Q: What is the target, and where does the binder sit?

A: It is an archaeal FAS1 domain-containing protein, possibly just one domain of it. The site is mostly helical, with some loops, and mixes nonpolar and charged side chains.

Q: Here is the target: MINQPQSDIMTVLMGMNETDTAKSMMVTGSIDRVLSRGTHTVFAPGETVIREMDADREQISALTNYMHTANQTMQGFITDSMVMPADMARGKTITMLNGKTLSASSKDGTLMLDGARITRAIQATNGMIYVIDSIPGQ

And the starting design, a 71-residue minibinder: SREELKRHLHRLEVAKQALQRREARLIESIEALTEEDAEEKAENIRLLEKNRNQIGFVQIQIDATRKELAA

Folding the sequences together gives this model.
Amino acid sequence: MINQPQSDIMTVLMGMNETDTAKSMMVTGSIDRVLSRGTHTVFAPGETVIREMDADREQISALTNYMHTANQTMQGFITDSMVMPADMARGKTITMLNGKTLSASSKDGTLMLDGARITRAIQATNGMIYVIDSIPGQ
Amino acid sequence: SREELKRHLHRLEVAKQALQRREARLIESIEALTEEDAEEKAENIRLLEKNRNQIGFVQIQIDATRKELAA
């Protein structure tokens, strides 16, 4: 409990193995450039959630379609404000970059985002990272 | 800028390594499954194929970024 944050969101995410697929989508979809300016909150899906994110069985055959799909997917997990754990617990309504609204809450001391459990919260110099264990709003 | 391109290249290389770690985990999971787990095995094989495609796309981005840095 130390700690002043020492790294921005992308630097923290690049060092986290539990979000390997989400961080690669953020890089390949150029979301990392959006996060270089201003304050953000990222709800990063953990590796157990990736199966749900890959439910579409269609193959992506072109790099540009892959980049676009990654960008659009990750925009649903990012908001352009600092959302602290206390805001989550208070039940803040959060509008994501893709316009979708999700409701935060607390259940038995565990932070929730529209039914998705927050398993980890990390403060970065330019915002917050939350790791989630399912797709919110299902 | 050139500094932004170098940082992007580094992050692409990290992203590729992340996808390679997932590939290894999927291979291990598939090797641990038997014919009694056929549905799970088929799903993991599908995920492995998608993972390998993703590695290929990231490699294309790496190659393109390196070419841009060399120009």

How are its mutations judged?

A: Every structure and effect here is computed by comparing predicted complexes, and none is measured. Mutations are always in the binder, whose first and second helices face the target.

Q: The first round is Arg22Phe+Gln61Asn. Arg22 bonds to target Thr21 and Glu47; Gln61 touches target Thr28, Leu63 and Met67. Is the pair expected to increase affinity?

A: No; a large decrease is expected, and no reliable complex emerges. Phenylalanine cannot form a salt bridge, and the shorter asparagine may miss the Thr28 backbone.

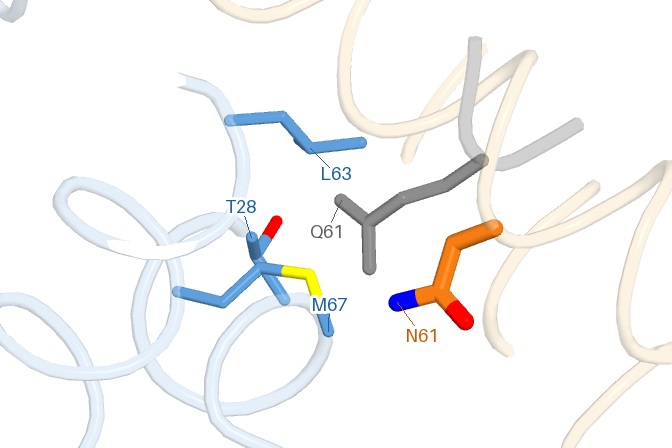
Gln61Asn near target Thr28, Leu63 and Met67, with the old side chain gray, the new one orange and target residues blue. The close-ups each come from a single predicted structure, whose polar contacts are dashed; only those that persist from model to model count as bonds in the text.

Q: In the second helix, Gln54 rests on target Tyr66, and Phe57 covers target Ile60 to Leu63 and Tyr66. Would Gln54Arg+Phe57Val disrupt binding?

A: No, it greatly enhances predicted binding and becomes the running best. Arg54 keeps Tyr66 and adds a salt bridge to target Asp54, while Val57 meets target Tyr66 and Met67. The new charge pair plausibly helps, though the mutations come together.

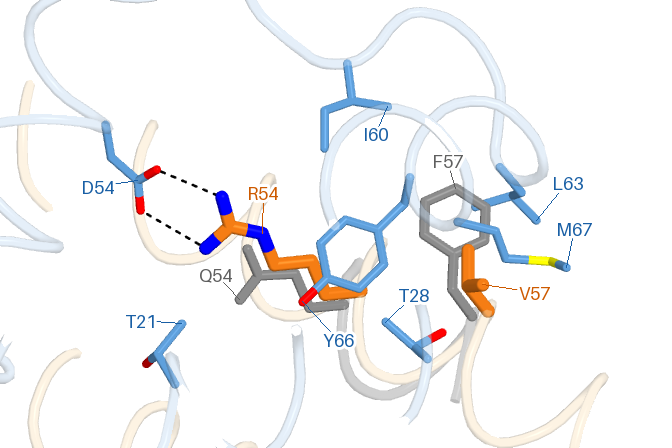
Gln54Arg+Phe57Val with target Asp54, Tyr66 and Met67.

Q: Asn53 now touches target Leu63, near Val57 on target Tyr66 and Met67. Would Asn53Phe+Val57Lys bind less well than the running best?

A: Yes, less well in the model. Phe53 keeps Leu63, but Lys57 retains only Tyr66. A charge may suit this nonpolar patch poorly.

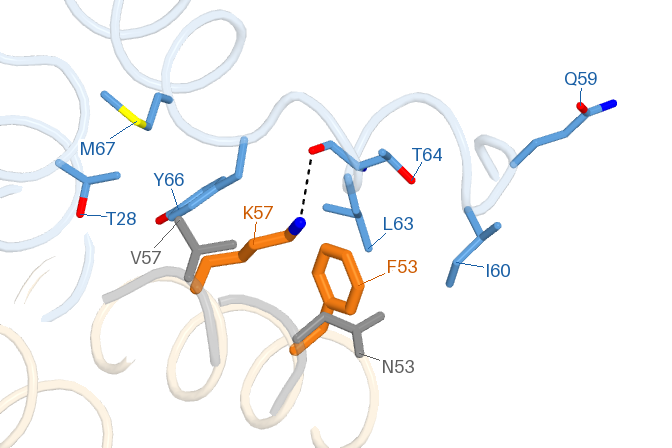
Asn53Phe+Val57Lys with target Leu63, Tyr66 and Met67.

Q: Leu26 only grazes target Arg51, and Asn53 lies against target Leu63. With Leu26Phe+Asn53His, does the binder hold on any differently?

A: Not really; the prediction is about the same, so neither is kept. Phe26 still grazes Arg51 and His53 just brushes target Tyr66, suggesting both positions are peripheral.

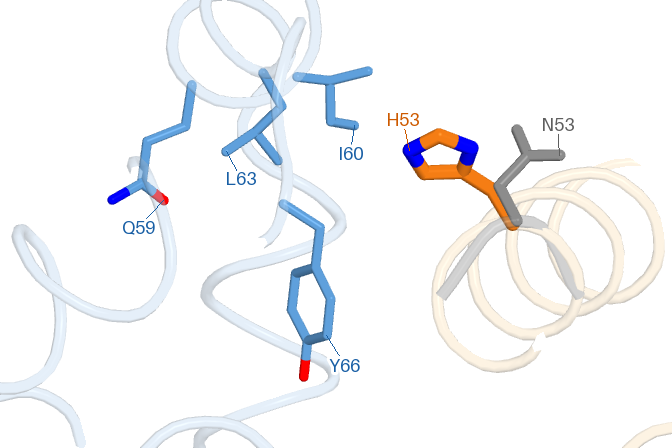
Asn53His near target Leu63 and Tyr66.

Q: Glu43 skims target Ala55, while Arg54 engages target Asp54 and Tyr66. Is Glu43Val+Arg54Glu expected to increase affinity?

A: No; a steep drop is expected, with no dependable placement. The charge reversal is the likelier cause, since it would set one carboxylate against another.

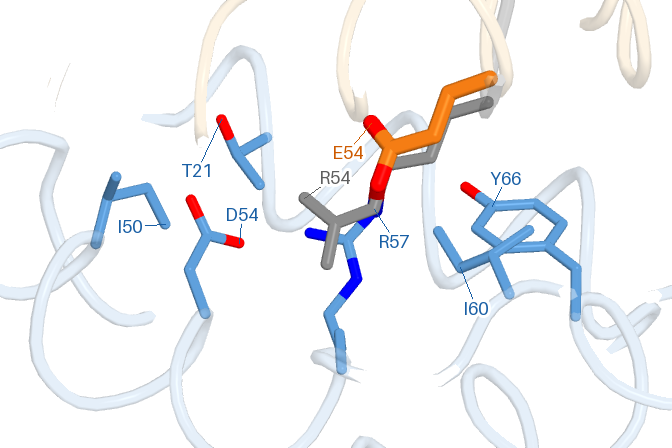
Arg54Glu near target Asp54 and Tyr66.

Q: In the first helix, Arg11 lies on target Met10, Met14 and Val27 and pairs with Asp32. Val57 touches target Tyr66 and Met67. Would Arg11Tyr+Val57Phe disrupt binding?

A: No, predicted binding looks undisturbed, and the running best stands. Tyr11 packs against all four partners without the salt bridge, and Phe57 regains its original contacts. Each may be tolerated, or their effects may cancel.

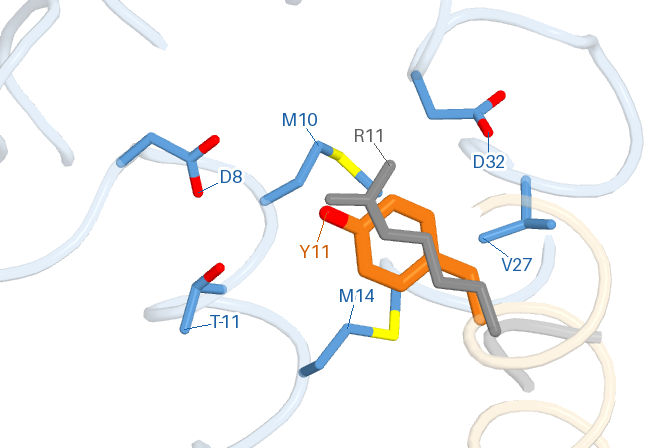
Arg11Tyr with target Met10, Met14, Val27 and Asp32.

Q: Glu4 has no lasting contact, and Leu47 leans on target Arg51 and Asp54. Would Glu4Asp+Leu47Lys bind less well?

A: Yes, far less well by prediction. The binder shifts, Lys47 moves to target Glu52, and binder Asn44 and Arg46 lose hydrogen bonds. Asp4 stays out of contact, so repulsion between the lysine and Arg51 is a reasonable suspect.

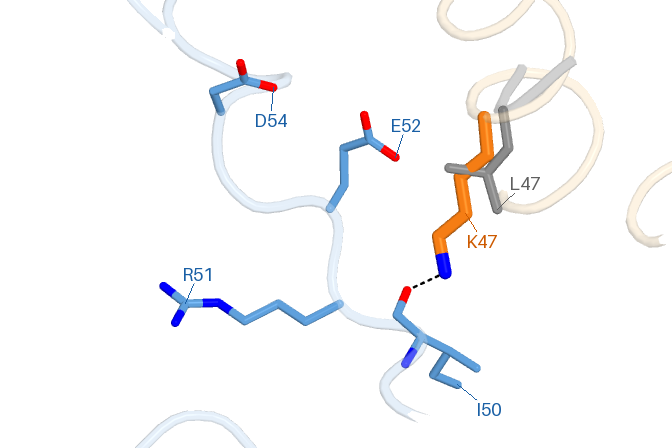
Leu47Lys with target Arg51, Glu52 and Asp54.

Q: Leu12 sits on target Val27, and Val14 on target Met14. Does swapping in Leu12Trp+Val14Glu change the hold?

A: Yes, the modelled binder loses hold badly and finds no convincing position. Tryptophan may be too bulky, and glutamate is a poor partner for methionine.

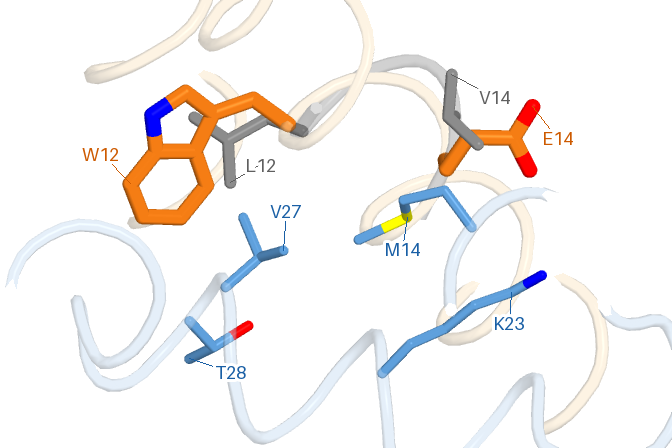
Leu12Trp+Val14Glu near target Met14 and Val27.

Q: Arg22 now pairs with target Glu47 and Asp54, while Leu26 brushes target Arg51. Is Arg22Lys+Leu26Gln expected to increase affinity?

A: No; little change is expected, so it is not adopted. Lys22 keeps the Glu47 salt bridge and hydrogen-bonds to target Thr21, while Gln26 makes no stable contact. Retaining the positive charge seems sufficient.

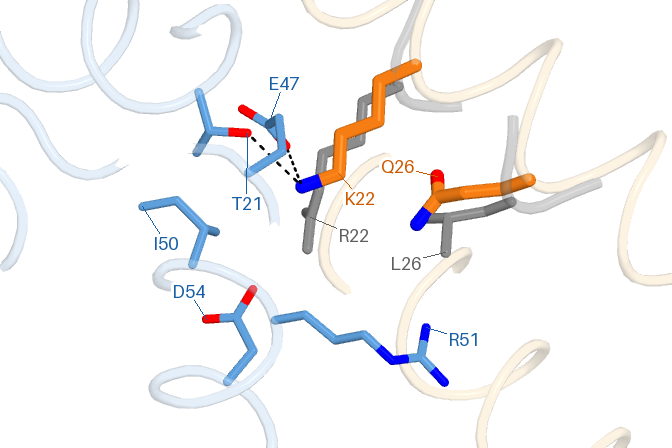
Arg22Lys+Leu26Gln with target Thr21, Glu47 and Arg51.

Q: His8 hardly reaches target Val27 and Asp32, and Ala18 touches target Asp20 and Lys23. Would His8Arg+Ala18Gly disrupt binding?

A: No, it enhances predicted binding and becomes the running best. Arg8 hydrogen-bonds to the Val27 backbone, Gly18 only skims Asp20, and binder Leu19 gains target Thr21. Arginine's reach may help, or glycine may let the helix settle closer.

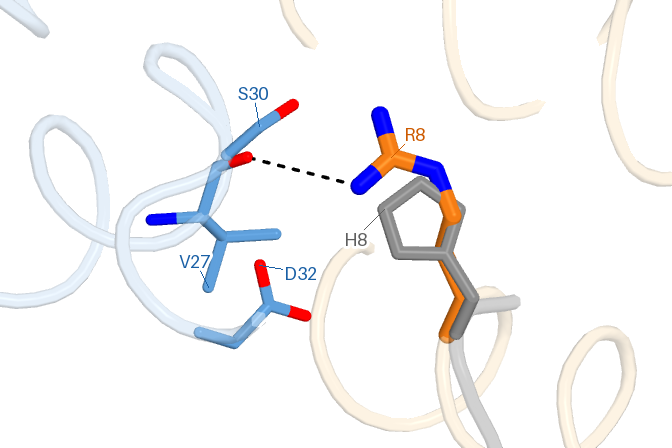
His8Arg with target Val27 and Asp32.

Q: Arg22 pairs with target Glu47 and Asp54. Lys50 pairs with target Asp54 and Asp56, bonds to the Glu58 backbone and touches Ile60. Would Arg22Trp+Lys50Phe bind less well?

A: Yes, much less well in the prediction. Trp22 rests on target Glu47 and Arg51, and Phe50 on target Asp54 and Ile60, but their salt bridges are gone. Packing apparently cannot replace charge on this acidic surface.

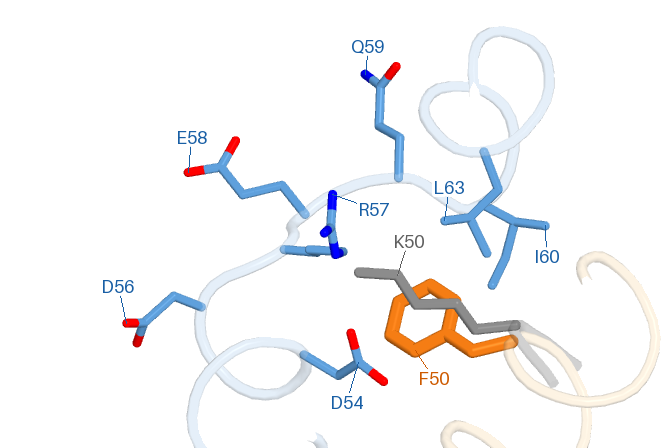
Lys50Phe with target Asp54, Asp56, Glu58 and Ile60.

Q: Arg21 bonds to target Asn17 and Asp20, close to Lys23, and Arg22 pairs with target Glu47 and Asp54. With Arg21Ser+Arg22His, is the hold any different?

A: Yes, it weakens sharply in the model, leaving the placement uncertain. Two long cations become shorter, largely neutral residues, probably leaving those acids unpaired.

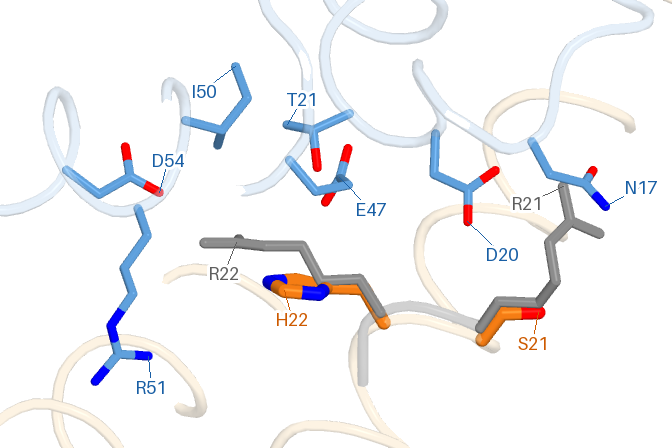
Arg21Ser+Arg22His overlaid on the earlier design's pose, near target Asp20, Glu47 and Asp54.

Q: Leu19 covers target Thr21 and Ser24, and Arg25 bridges target Asp20 and Glu47. Is Leu19Ser+Arg25Tyr expected to increase affinity?

A: No; a decrease is expected. Ser19 scarcely meets Ser24, and Tyr25 has no consistent partner. Lost packing and lost salt bridges could both contribute.

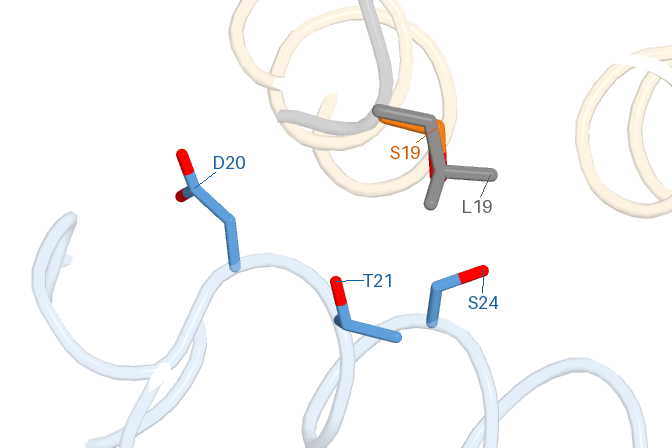
Leu19Ser with target Thr21 and Ser24.

Q: Lys50 binds target Asp54, Asp56 and Glu58, and both it and Asn53 touch target Ile60. Would Lys50His+Asn53Gln disrupt binding?

A: No, modelled binding looks about the same, and neither is kept. Both new residues touch just Ile60, so Lys50's salt bridges seem dispensable. That points toward Arg22 in the Arg22Trp+Lys50Phe loss.

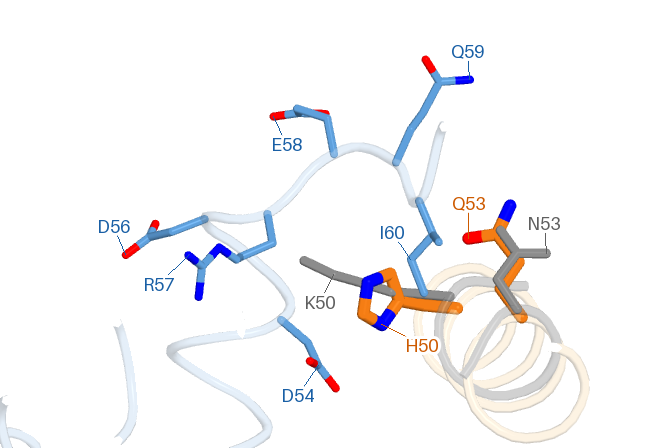
Lys50His+Asn53Gln with target Asp54, Asp56 and Ile60.

Q: Leu12 rests on target Val27, and Val57 now on target Leu63 and Tyr66. Would Leu12Asp+Val57Phe bind less well?

A: Yes, predicted binding is far poorer, with no trustworthy arrangement. Phe57 appears in earlier designs that dock, so suspicion falls on placing aspartate against nonpolar Val27.

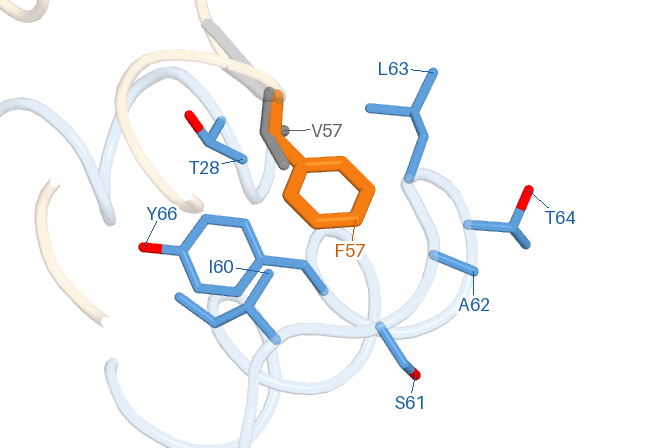
Val57Phe overlaid on the earlier design's pose, near target Ile60, Leu63 and Tyr66.

Q: Leu47 touches target Arg51 and Asp54, and Val57 target Leu63 and Tyr66. Does Leu47His+Val57Tyr alter the hold?

A: Not really; the prediction is much as before, and the running best stays. His47 keeps both partners, and Tyr57 adds hydrogen bonds to the backbone of target Ile60, Ser61 and Ala62. Binder Lys50 loses a salt bridge, perhaps offsetting the gain.

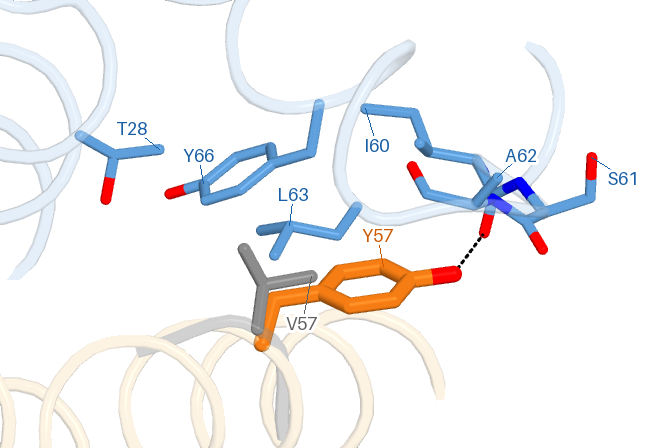
Val57Tyr with target Ile60, Ser61, Ala62, Leu63 and Tyr66.

Q: Gly18 skims target Asp20. Arg54 pairs with target Asp54, hydrogen-bonds to Tyr66 and touches Thr21 and Ile60. Is Gly18Leu+Arg54Met expected to increase affinity?

A: No; a large decrease is expected, and the model cannot place the binder with confidence. Methionine lacks arginine's polar tip, and leucine may crowd Asp20.

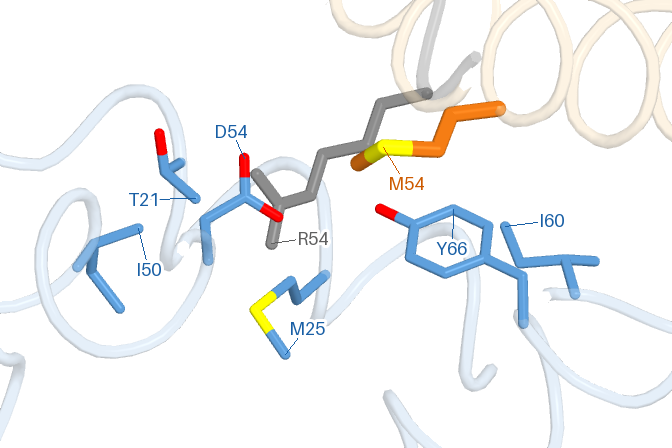
Arg54Met near target Thr21, Asp54, Ile60 and Tyr66.

Q: Arg8 bonds to the target's Val27 backbone, while Arg11 covers target Met10, Met14 and Val27 and pairs with Asp32. Would Arg8Lys+Arg11Lys disrupt binding?

A: Yes, predicted binding is severely disrupted, with no settled complex. Both charges remain, so arginine's reach or flat guanidinium group probably matters at one or both positions.

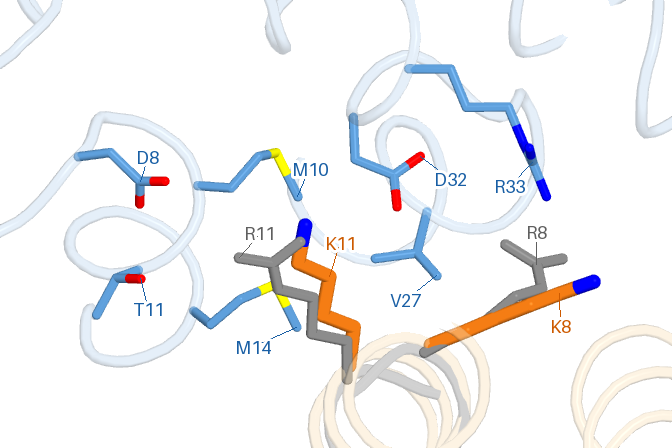
Arg8Lys+Arg11Lys overlaid on the earlier design's pose, near target Met14, Val27 and Asp32.

Q: Arg11 has those same partners, and Lys67 has no regular target contact. Would Arg11Tyr+Lys67Ala bind less well?

A: No, it is predicted to bind better and becomes the running best. Tyr11 lies against target Met10, Met14, Val27 and Asp32, where a flat ring seems to fit, and Ala67 stays out of contact. Since Arg11Tyr is neutral alongside Val57Phe, the contacts do not settle where the gain comes from.

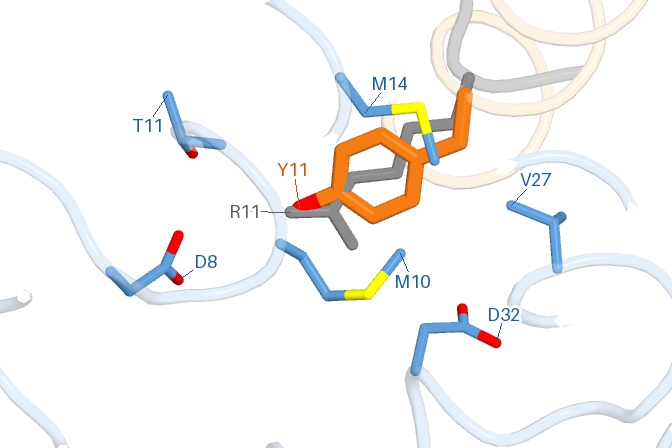
Arg11Tyr beside target Met10, Met14, Val27 and Asp32.

Q: Which design is best overall?

A: The one carrying His8Arg+Arg11Tyr+Ala18Gly+Gln54Arg+Phe57Val+Lys67Ala. It has a confidently modelled interface and is predicted to bind far better than the start.

Its sequence is: SREELKRRLHYLEVAKQGLQRREARLIESIEALTEEDAEEKAENIRLLEKNRNRIGVVQIQIDATRAELAA

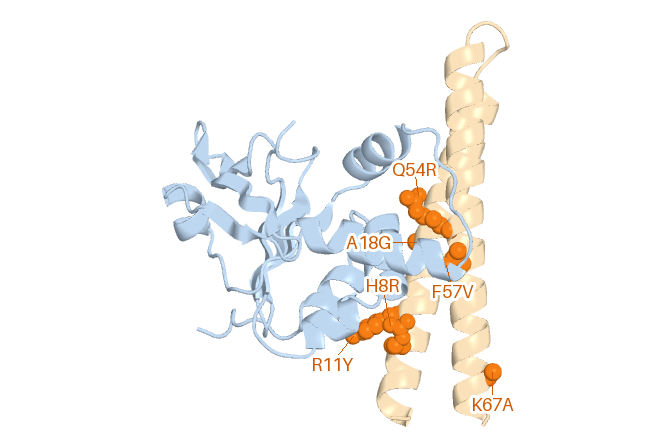
The whole final complex, with the target pale blue, the binder pale orange and side chains that differ from the start as orange spheres.

Q: What does this target want from a binder?

A: With the caution that mutations come in pairs, the predictions favor nonpolar packing at both ends of the site and positive charge between. Against target Met10, Met14 and Val27, they favor tyrosine or arginine at binder position 11, supported by Leu12 and Val14, with Arg8 reaching the Val27 backbone and Asp32.

In the middle, they favor binder Arg54, arginine or lysine at 22, and Arg21 and Arg25, facing target Asp20, Glu47 and Asp54, with a small residue at 18 and leucine at 19. Near target Leu63 and Tyr66, binder position 57 accepts valine or an aromatic ring, and Gln61 reaches target Thr28. Binder positions 26, 50 and 53 look more forgiving.

The predictions disfavor removing the positive charge at binder 22 or 54, acids at 12 or 14, tryptophan at 12, lysine at 47 or 57, and lysines at 8 and 11 together.